# A minibinder for a Marinoscillum synthase: the surface around a glutamate

A glutamate stands near the end of a helix on 4-diphosphocytidyl-2C-methyl-D-erythritol synthase from Marinoscillum, with an arginine close by and a stretch of nonpolar side chains beside it. This mixed surface is the target for a helical minibinder of 78 residues. All structures and binding outcomes here come from computational prediction, not from measurement.

Target sequence: MTNSKLDKPIVGGLLLAAGASSRLGQSKQLVEFDHQPLLRRTLQTLFHSHLNHTMTVLGARAQEHLAVIAHMATDTCINEAWEKGMGHSLKFGMLRLLEAQPALDGVLIAVCDQPFLTTAHIDGLLDQFAHSRHSIVASEYKGIQGVPAIFPQAHFGELMSIGDEAGARKVIAAHADQVILRHLEKGEVDLDTPEDLKHLRRKD

Starting binder: MKYPGFKKFLEEYFSQRYEKAKNGELSPEEINRAFKIFLILLEVGDKEQREILIEIFKKHFDPSVVEKILEEFEKRKR

Predicted complex (target, then binder):
């Protein structure tokens, strides 16, 4: 329920891009979609949204990935222990984001392998969160509740406690009956597997 | 609801910070950042997480400093 003394919530973005996945001789972060590396494209999508701040978490091949986004006015951190898993990178990034922005009402967690993610979708999540600031607001695609998702401050402790190999979806699933959903067109399309690449190439 | 990695993650966080610190000592800026994180995690953590957080900080910092900060936090809360 929205408070009658409406404050716009302060939401920071956490872009998880620390993994070592490769496609066609390129790290997944550097795979091009519409003539841009996915990492840069996704960060631009977040940057143009109404997010108050964005922290990008790098790890594997961090210097190569950093070079692709270094011109952007956003924060970056490097998780040297990225091999421990996505949950470790999420927890590491949360600490670095909270150092930079201690007064967050929420955190939006995103990944760079959803090529159809749009700024309009991010802003839609932010608008829904503004009306229900104590609820998780998650993306829905093909029956999956997942990222990008906004977690209110009340769930930061829970995020900080996930296992090193878990992801944000584990926290979403734990609250599935209470999560507010926004559909993300083609959100299920990612570049994690060769099958995903085949789907992108089969357009007509 | 499971919180399997909170203590382990925080212990590793400090281990990595001290490993990279010059002369094995955190800078004043690093100490200030650590206590900002402490206050944030005190605010959002459950009782078990708060106990873990306090235990870890008393290992790495003067317990009397940690207690003073806890008193300030409890005063603000109620």
């Amino acid at each position: 329920m929205t408070n009658s003394k409406l404050d716009k919530p302060i939401v920071g973005g956490l872009l998880l891009a620390a993994g070592a996945s490769s496609r066609l001789g390129q790290s997944k972060q550097l795979v091009e979609f519409d003539h841009q590396p996915l990492l840069r494209r996704t960060l631009q999508t977040l940057f143009h949204s109404h997010l108050n701040h964005t922290m990008t978490v790098l790890g594997a091949r961090a210097q190569e990935h950093l070079a692709v986004i270094a011109h952007m006015a956003t924060d970056t951190c490097i998780n040297e222990a990225w091999e421990k898993g996505m949950g470790h990178s999420l927890k590491f990034g949360m600490l670095r984001l909270l150092e930079a922005q201690p007064a967050l009402d929420g955190v939006l967690i995103a990944v760079c392998d959803q090529p159809f993610l749009t700024t309009a979708h991010i802003d839609g999540l932010l608008d829904q969160f503004a009306h229900s600031r104590h609820s998780i607001v998650a993306s829905e695609y093909k029956g999956i509740q997942g990222v990008p998702a906004i977690f209110p401050q009340a769930h930061f402790g829970e995020l900080m406690s996930i296992g090193d190999e878990a992801g944000a979806r584990k926290v979403i699933a734990a609250h599935a009956d209470q999560v507010i959903l926004r559909h993300l067109e083609k959100g299920e399309v990612d570049l994690d597997t060769p099958e995903d690449l085949k789907h992108l190439r089969r357009k007509d | 609801m499971k919180y399997p990695g909170f203590k382990k993650f925080l212990e590793e966080y400090f281990s990595q910070r001290y490993e990279k610190a010059k002369n094995g000592e955190l800078s004043p800026e690093e100490i200030n950042r650590a206590f900002k994180i402490f206050l944030i995690l005190l605010e959002v953590g459950d009782k078990e997480q708060r106990e873990i957080l306090i235990e870890i900080f008393k290992k790495h910092f003067d317990p009397s400093v940690v207690e003073k900060i806890l008193e300030e936090f409890e005063k603000r809360k109620r």

The glutamate is the target's Glu99, which starts out in salt bridges with the binder's Arg17 and Arg33. Binder helix 1 lies along the target's His88 to Glu99, helix 2 reaches across to Gln153, and helix 3 meets Gly157 and Ser161. Residues numbered 80 or higher belong to the target, and lower numbers to the binder. Each variant is built on the current lead, the best design so far, and compared with it.

## Helix 1 and the scaffold

F9W enlarges Phe9, which nestles among the target's His88, Lys91, Phe92, Leu95 and Met160. In terms of predicted binding, this is a large step backward. No reliable bound arrangement emerges, suggesting that tryptophan's double ring is too bulky for the space.

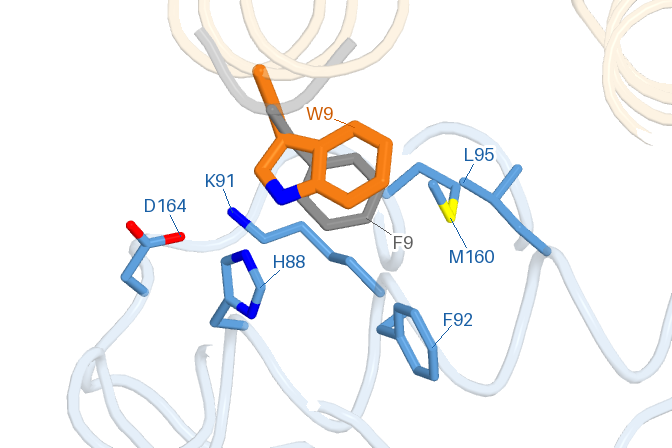
F9W beside target His88, Lys91, Phe92, Leu95 and Met160, with the old side chain gray, the new one orange and target residues blue. These views use one predicted model apiece and draw its polar contacts as dashes; a bond that most other predictions lack is treated as absent in the text.

Y13L/K20R replaces Tyr13, which rests on Leu95, and Lys20, which has no steady partner. The pair appears neutral for modelled binding. Leu13 only grazes Leu95 and Arg20 finds no partner, but the binder shifts. Ile37 and Leu41 meet Leu95, and Ile40 trades Pro102 for Glu99, while Val44 leaves Gln153. Gains and losses probably cancel.

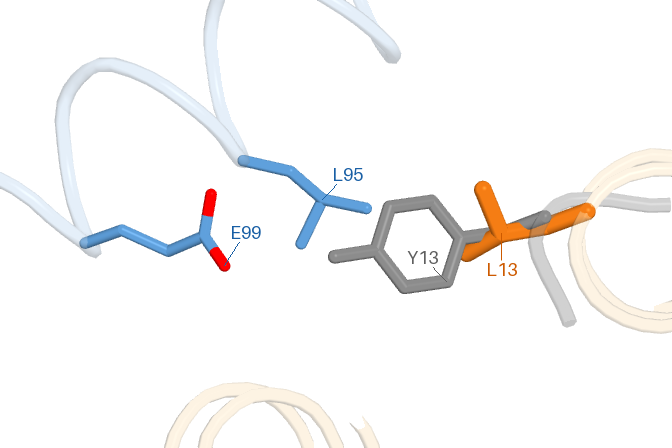
Y13L with target Leu95 and Glu99.

F73Y adds a hydroxyl to Phe73, on helix 4 and out of contact with the target. This variant gives a predicted affinity gain and becomes the current lead. Tyr73 also stays clear of the target, though Ile37 now reaches Leu95. The effect is presumably indirect, and the contacts do not reveal its cause.

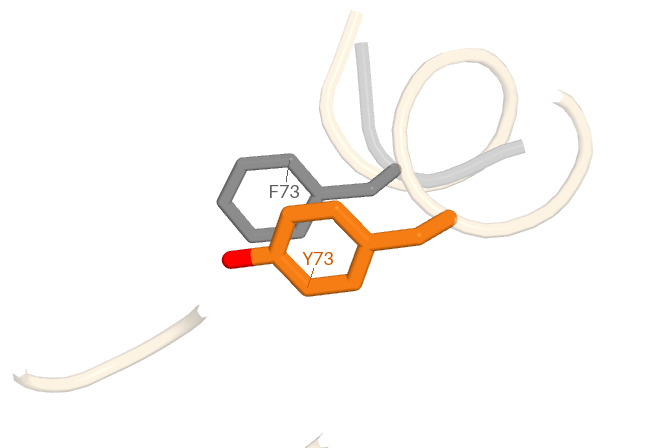
F73Y, with no target residue near enough to draw.

## The polar rim

R17F/R33D/Q49Y changes Arg17, near the like-charged Arg96; Arg33, also near Arg96 and salt-bridged to Glu99; and Gln49, which hydrogen-bonds to Ser161 and the Gly157 backbone. Predicted binding falls far below the current lead. The model cannot place the binder with confidence. An aspartate facing Glu99 and the loss of glutamine's amide are both plausible causes, but their effects cannot be separated.

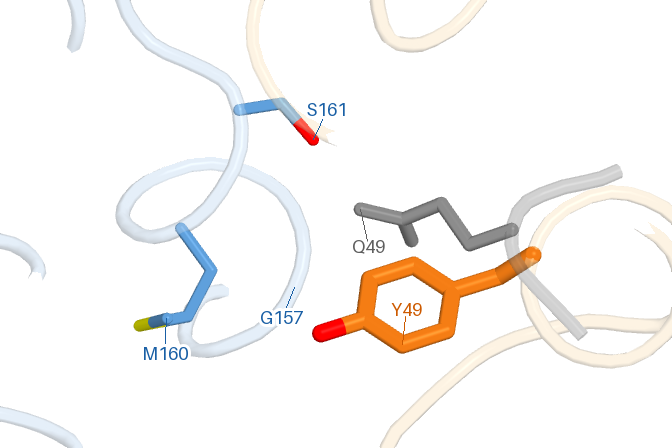
Q49Y with target Gly157, Met160 and Ser161.

Q49N shortens that same glutamine, the partner of Gly157 and Ser161, by one carbon. The change appears to compromise predicted binding. Asn49 keeps the Ser161 hydrogen bond but loses Gly157, and Ile37 leaves Leu95. The amide probably needs glutamine's length to reach the backbone, which glycine leaves exposed.

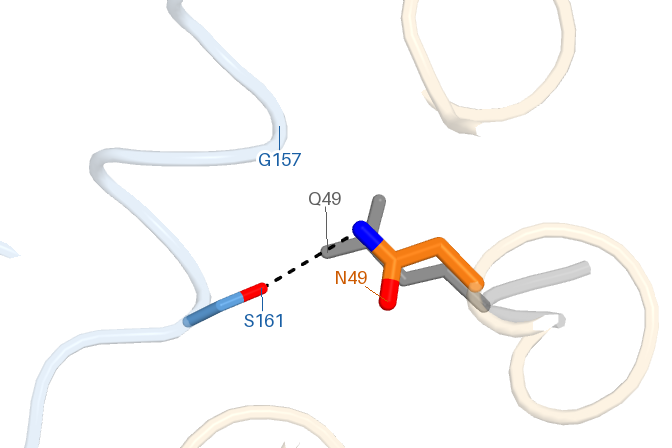
Q49N with target Gly157 and Ser161.

K20Q neutralizes Lys20, which in the current lead forms a salt bridge with Glu80. The result is a predicted affinity loss. Gln20 has no lasting target contact. A positive charge may help here, consistent with the earlier tolerance of arginine, although the bridge is not present in every model.

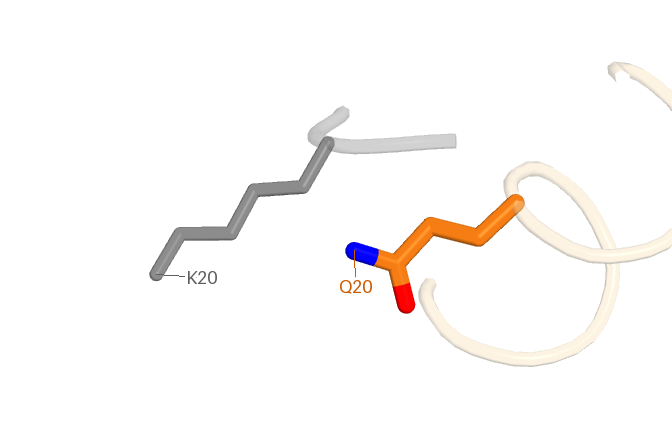
K20Q, with the old binder laid onto the new pose and no target residue near enough to draw.

## The face along Phe92, Leu95 and Glu99

Y3K/F9H/I37Y alters Tyr3, against Ser161; Phe9, in its niche by Phe92; and Ile37, against Leu95 and Glu99. For modelled binding, this is a major setback. No trustworthy complex forms. Making several packing residues more polar at once may be too disruptive, though no single change can be blamed.

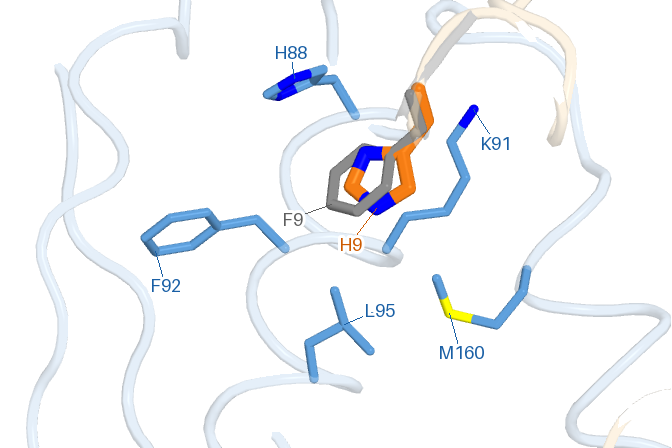
F9H with target His88, Lys91, Phe92, Leu95 and Met160, the variant laid onto the earlier design's pose.

F9H alone tests the ring that spans His88, Lys91, Phe92, Leu95 and Met160. It appears to weaken predicted binding, though less than the triple change. His9 keeps His88 and Lys91 but loses the nonpolar partners. Ile37 slips off Leu95, Val44 leaves Phe156, and the salt bridge from Glu12 to Lys84 disappears. A polar ring seems poorly suited to this greasy niche.

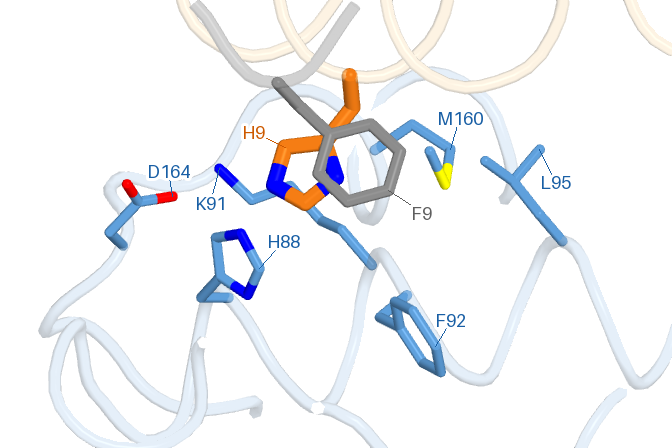
F9H with target His88, Lys91, Phe92, Leu95, Met160 and Asp164.

F9I/Y13F replaces the same Phe9 along with Tyr13, which by now has no steady target contact. The variant brings a predicted affinity gain, and both changes enter the current lead. Ile9 holds His88, Lys91 and Phe92, while Phe13 lies across Leu95, Arg96 and Glu99. Arg33 gains a hydrogen bond to the Glu99 backbone, although the links from Glu12 to Lys84 and Gln49 to Ser161 lapse. The two nonpolar side chains may share this surface better, but neither earns the credit alone.

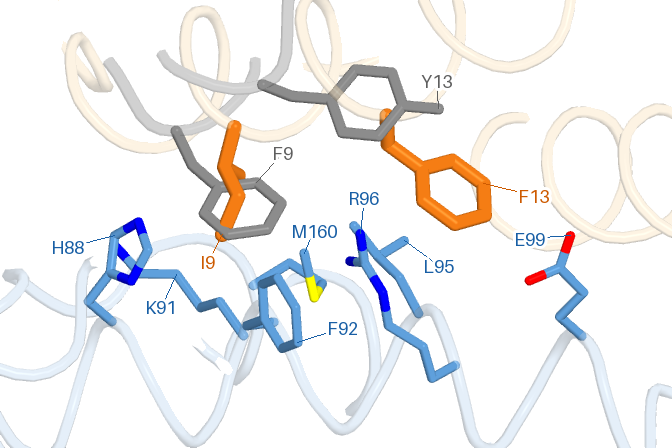
F9I/Y13F with target His88, Lys91, Phe92, Leu95, Arg96, Glu99 and Met160.

K8E/R33D reverses the charges of Lys8, near the like-charged Lys84, and Arg33, which touches Pro102 and hydrogen-bonds to the Glu99 and Ala100 backbone. In predicted binding, this is a step down. Glu8 meets another like charge, Asp164, and Asp33 merely brushes Glu99. Glu12 gains bonds to Lys84 and His88, but Phe13 and Arg17 lose their packing against Glu99. Backbone carbonyls at a helix end attract hydrogen-bond donors, so losing arginine is a likely contributor.

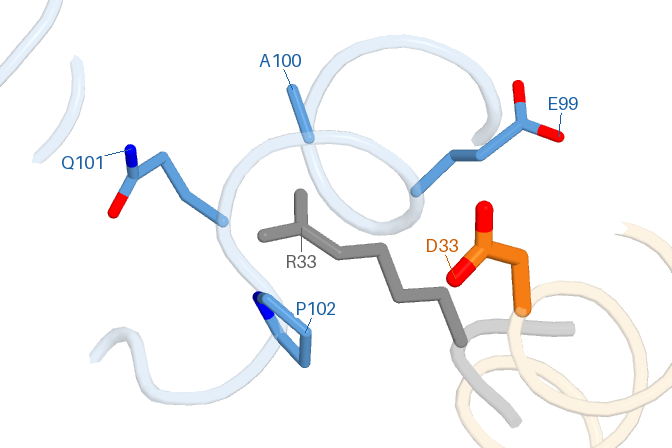
R33D with target Glu99, Ala100, Gln101 and Pro102.

F13W enlarges the ring lying over Leu95, Arg96 and Glu99. It appears to damage modelled binding severely. Trp13 keeps Leu95 and adds a hydrogen bond to Glu99, but loses Arg96, while Arg33 lets go of Ala100. These differences do not fully explain so large a drop, though the bulkier ring may seat poorly. An extra hydrogen bond is no guarantee of a better design.

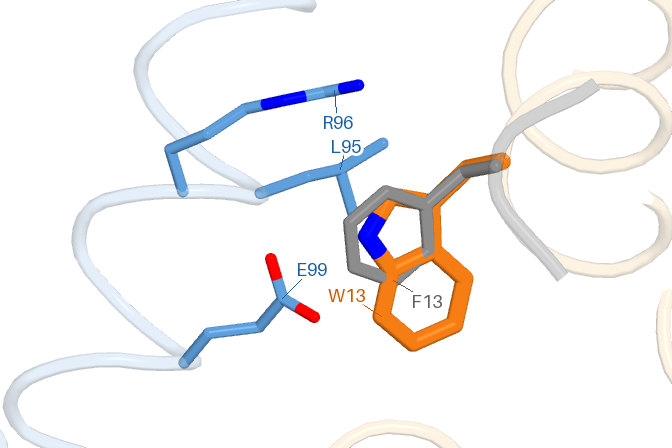
F13W with target Leu95, Arg96 and Glu99.

Q16T shortens Gln16, which only skims Arg96. The prediction is affinity parity, so the current lead stands. Thr16 makes no steady contact, and the original touch probably contributes little.

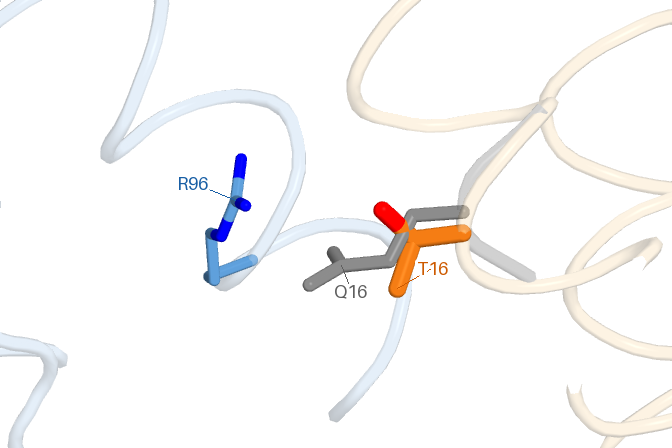
Q16T with target Arg96.

## Helix 2 and its neighbors

I37N/I40V changes Ile37, against Leu98 and Glu99, and Ile40, against Gln153. In terms of expected binding, this is a long step backward. The binder's placement becomes uncertain. Making one isoleucine polar while trimming the other probably weakens the nonpolar face of helix 2, though neither change is tested alone.

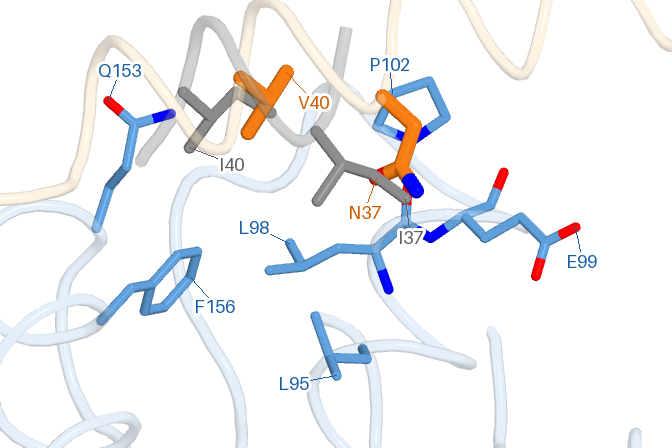
I37N/I40V with target Leu95, Leu98, Glu99, Pro102, Gln153 and Phe156.

L10F/R17K/R33E alters Leu10, against Leu95; Arg17, salt-bridged to Glu99; and Arg33, bonded to the Glu99 and Ala100 backbone. The set appears to compromise predicted binding heavily. No dependable bound structure results. Crowding at Leu95 could contribute, as could another acid at position 33, where glutamate cannot donate arginine's hydrogen bonds.

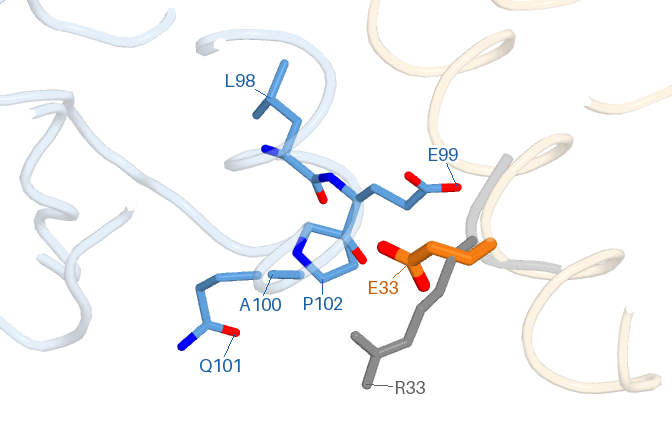
R33E with target Leu98, Glu99, Ala100, Gln101 and Pro102, the variant laid onto the earlier design's pose.

Y3D/I37M/Q49L replaces Tyr3, against Ser161; Ile37, against Leu98 and Glu99; and Gln49, bonded to the Gly157 backbone. This variant shows a predicted affinity loss. Met37 adds Leu95 to its partners, and Asp3 hydrogen-bonds to the backbone of Asp164 but sits near its negative charge. Leu49 hardly reaches Gly157, and Arg33 loses Ala100. Repulsion and lost hydrogen bonds may outweigh the added contacts.

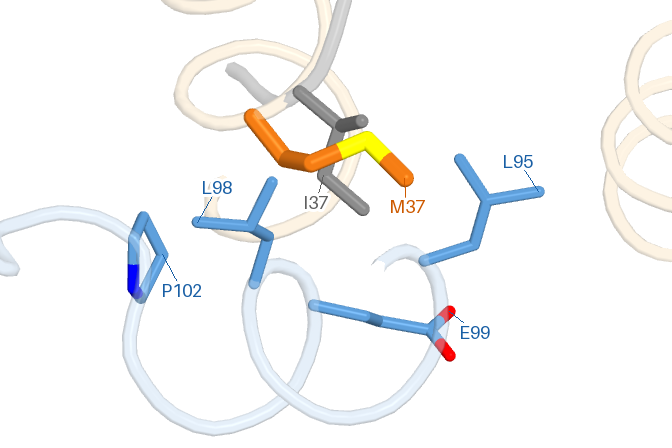
I37M with target Leu95, Leu98, Glu99 and Pro102.

## The edges of the site

G5Q/E43L/V44N changes Gly5, which grazes Lys91; Glu43, which has no steady partner; and Val44, against Gln153, Ala154 and Phe156. For predicted binding, this is an improvement, and all three changes join the current lead. Gln5 lies against Asp164 and hydrogen-bonds to its backbone. Asn44 gives up Phe156 but keeps Ala154 and hydrogen-bonds to Gln153, while Leu43 stays off the target. Neutral amides plausibly suit these polar edges, though the gain belongs to the set.

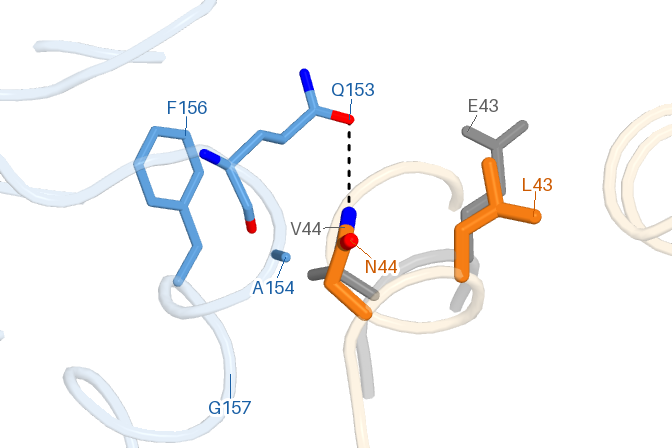
V44N/E43L with target Gln153, Ala154, Phe156 and Gly157.

S15G/K36Q replaces Ser15, which makes no steady contact, and Lys36, which leans on Pro102. The pair appears neutral for computed binding and is not carried forward. Gly15 has no partner either, and Gln36 only brushes Pro102, suggesting that this contact matters little.

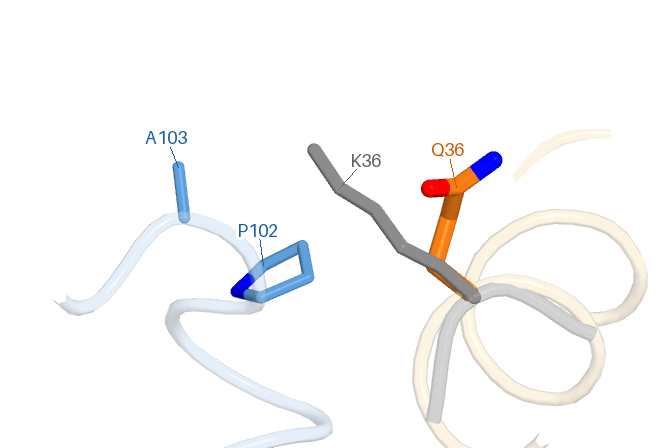
K36Q with target Pro102 and Ala103.

K8W/Q49T changes Lys8, near Lys84, and Gln49, bonded to the Gly157 backbone. The outcome is a large predicted affinity loss. Trp8 just skims Lys84 and His88, and Thr49 makes only glancing contact with Gly157 and Ser161, although Leu41 gains Phe156. Losing the backbone bond fits the earlier results at position 49, but tryptophan may share the blame.

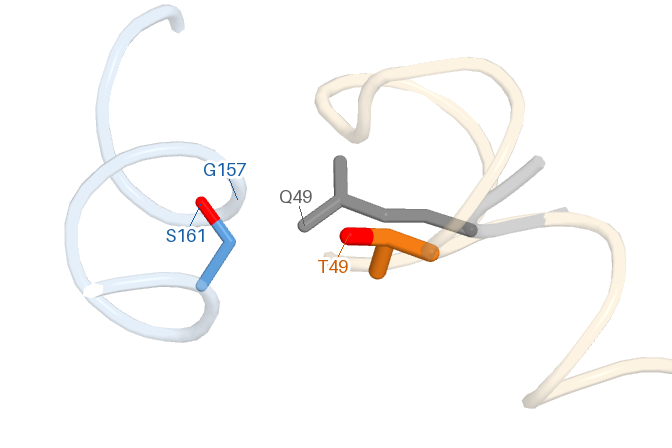
Q49T with target Gly157 and Ser161.

## The assembled interface

The best design overall is the G5Q/E43L/V44N variant, which also carries F9I/Y13F and F73Y. It is predicted to bind far better than the starting binder, and its interface is modelled with confidence.

Final binder: MKYPQFKKILEEFFSQRYEKAKNGELSPEEINRAFKIFLILLLNGDKEQREILIEIFKKHFDPSVVEKILEEYEKRKR

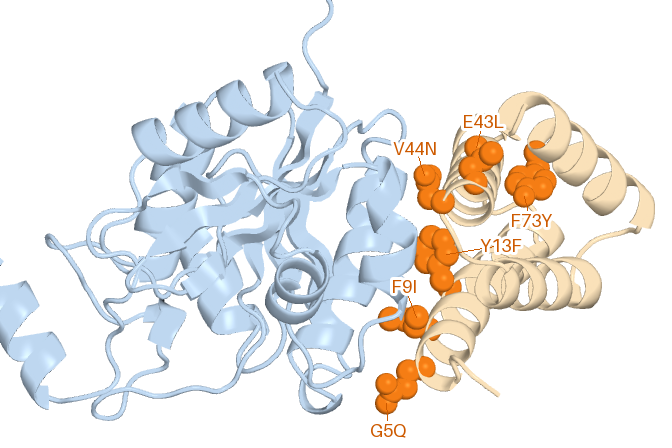
The whole final complex, with the target pale blue, the binder pale orange and side chains that differ from the start shown as orange spheres.

## What this target wants

The predictions favor nonpolar side chains of moderate size along the target's Phe92, Leu95 and Leu98. The binder's Ile9 and Phe13 work as a pair here, with Leu10 and Ile37 alongside, Phe6 against Met160 and Ile40 against Gln153.

Around this core, they favor polar side chains that can reach their partners. Arg17 pairs with Glu99, and Arg33 bonds to the Glu99 and Ala100 backbone. Gln49 reaches the Gly157 backbone, and every variant replacing it fares worse. Gln5 by Asp164 and Asn44 by Gln153 are favored as part of a set. A positive charge at position 20 may also help, while positions 15, 16 and 36 seem tolerant.

The predictions argue against tryptophan at 9 or 13, histidine at 9, and shortening Gln49. Less certainly, because the evidence comes from combined changes, they also disfavor an acid at 33, acids close to Asp164, and polar replacements for Ile37.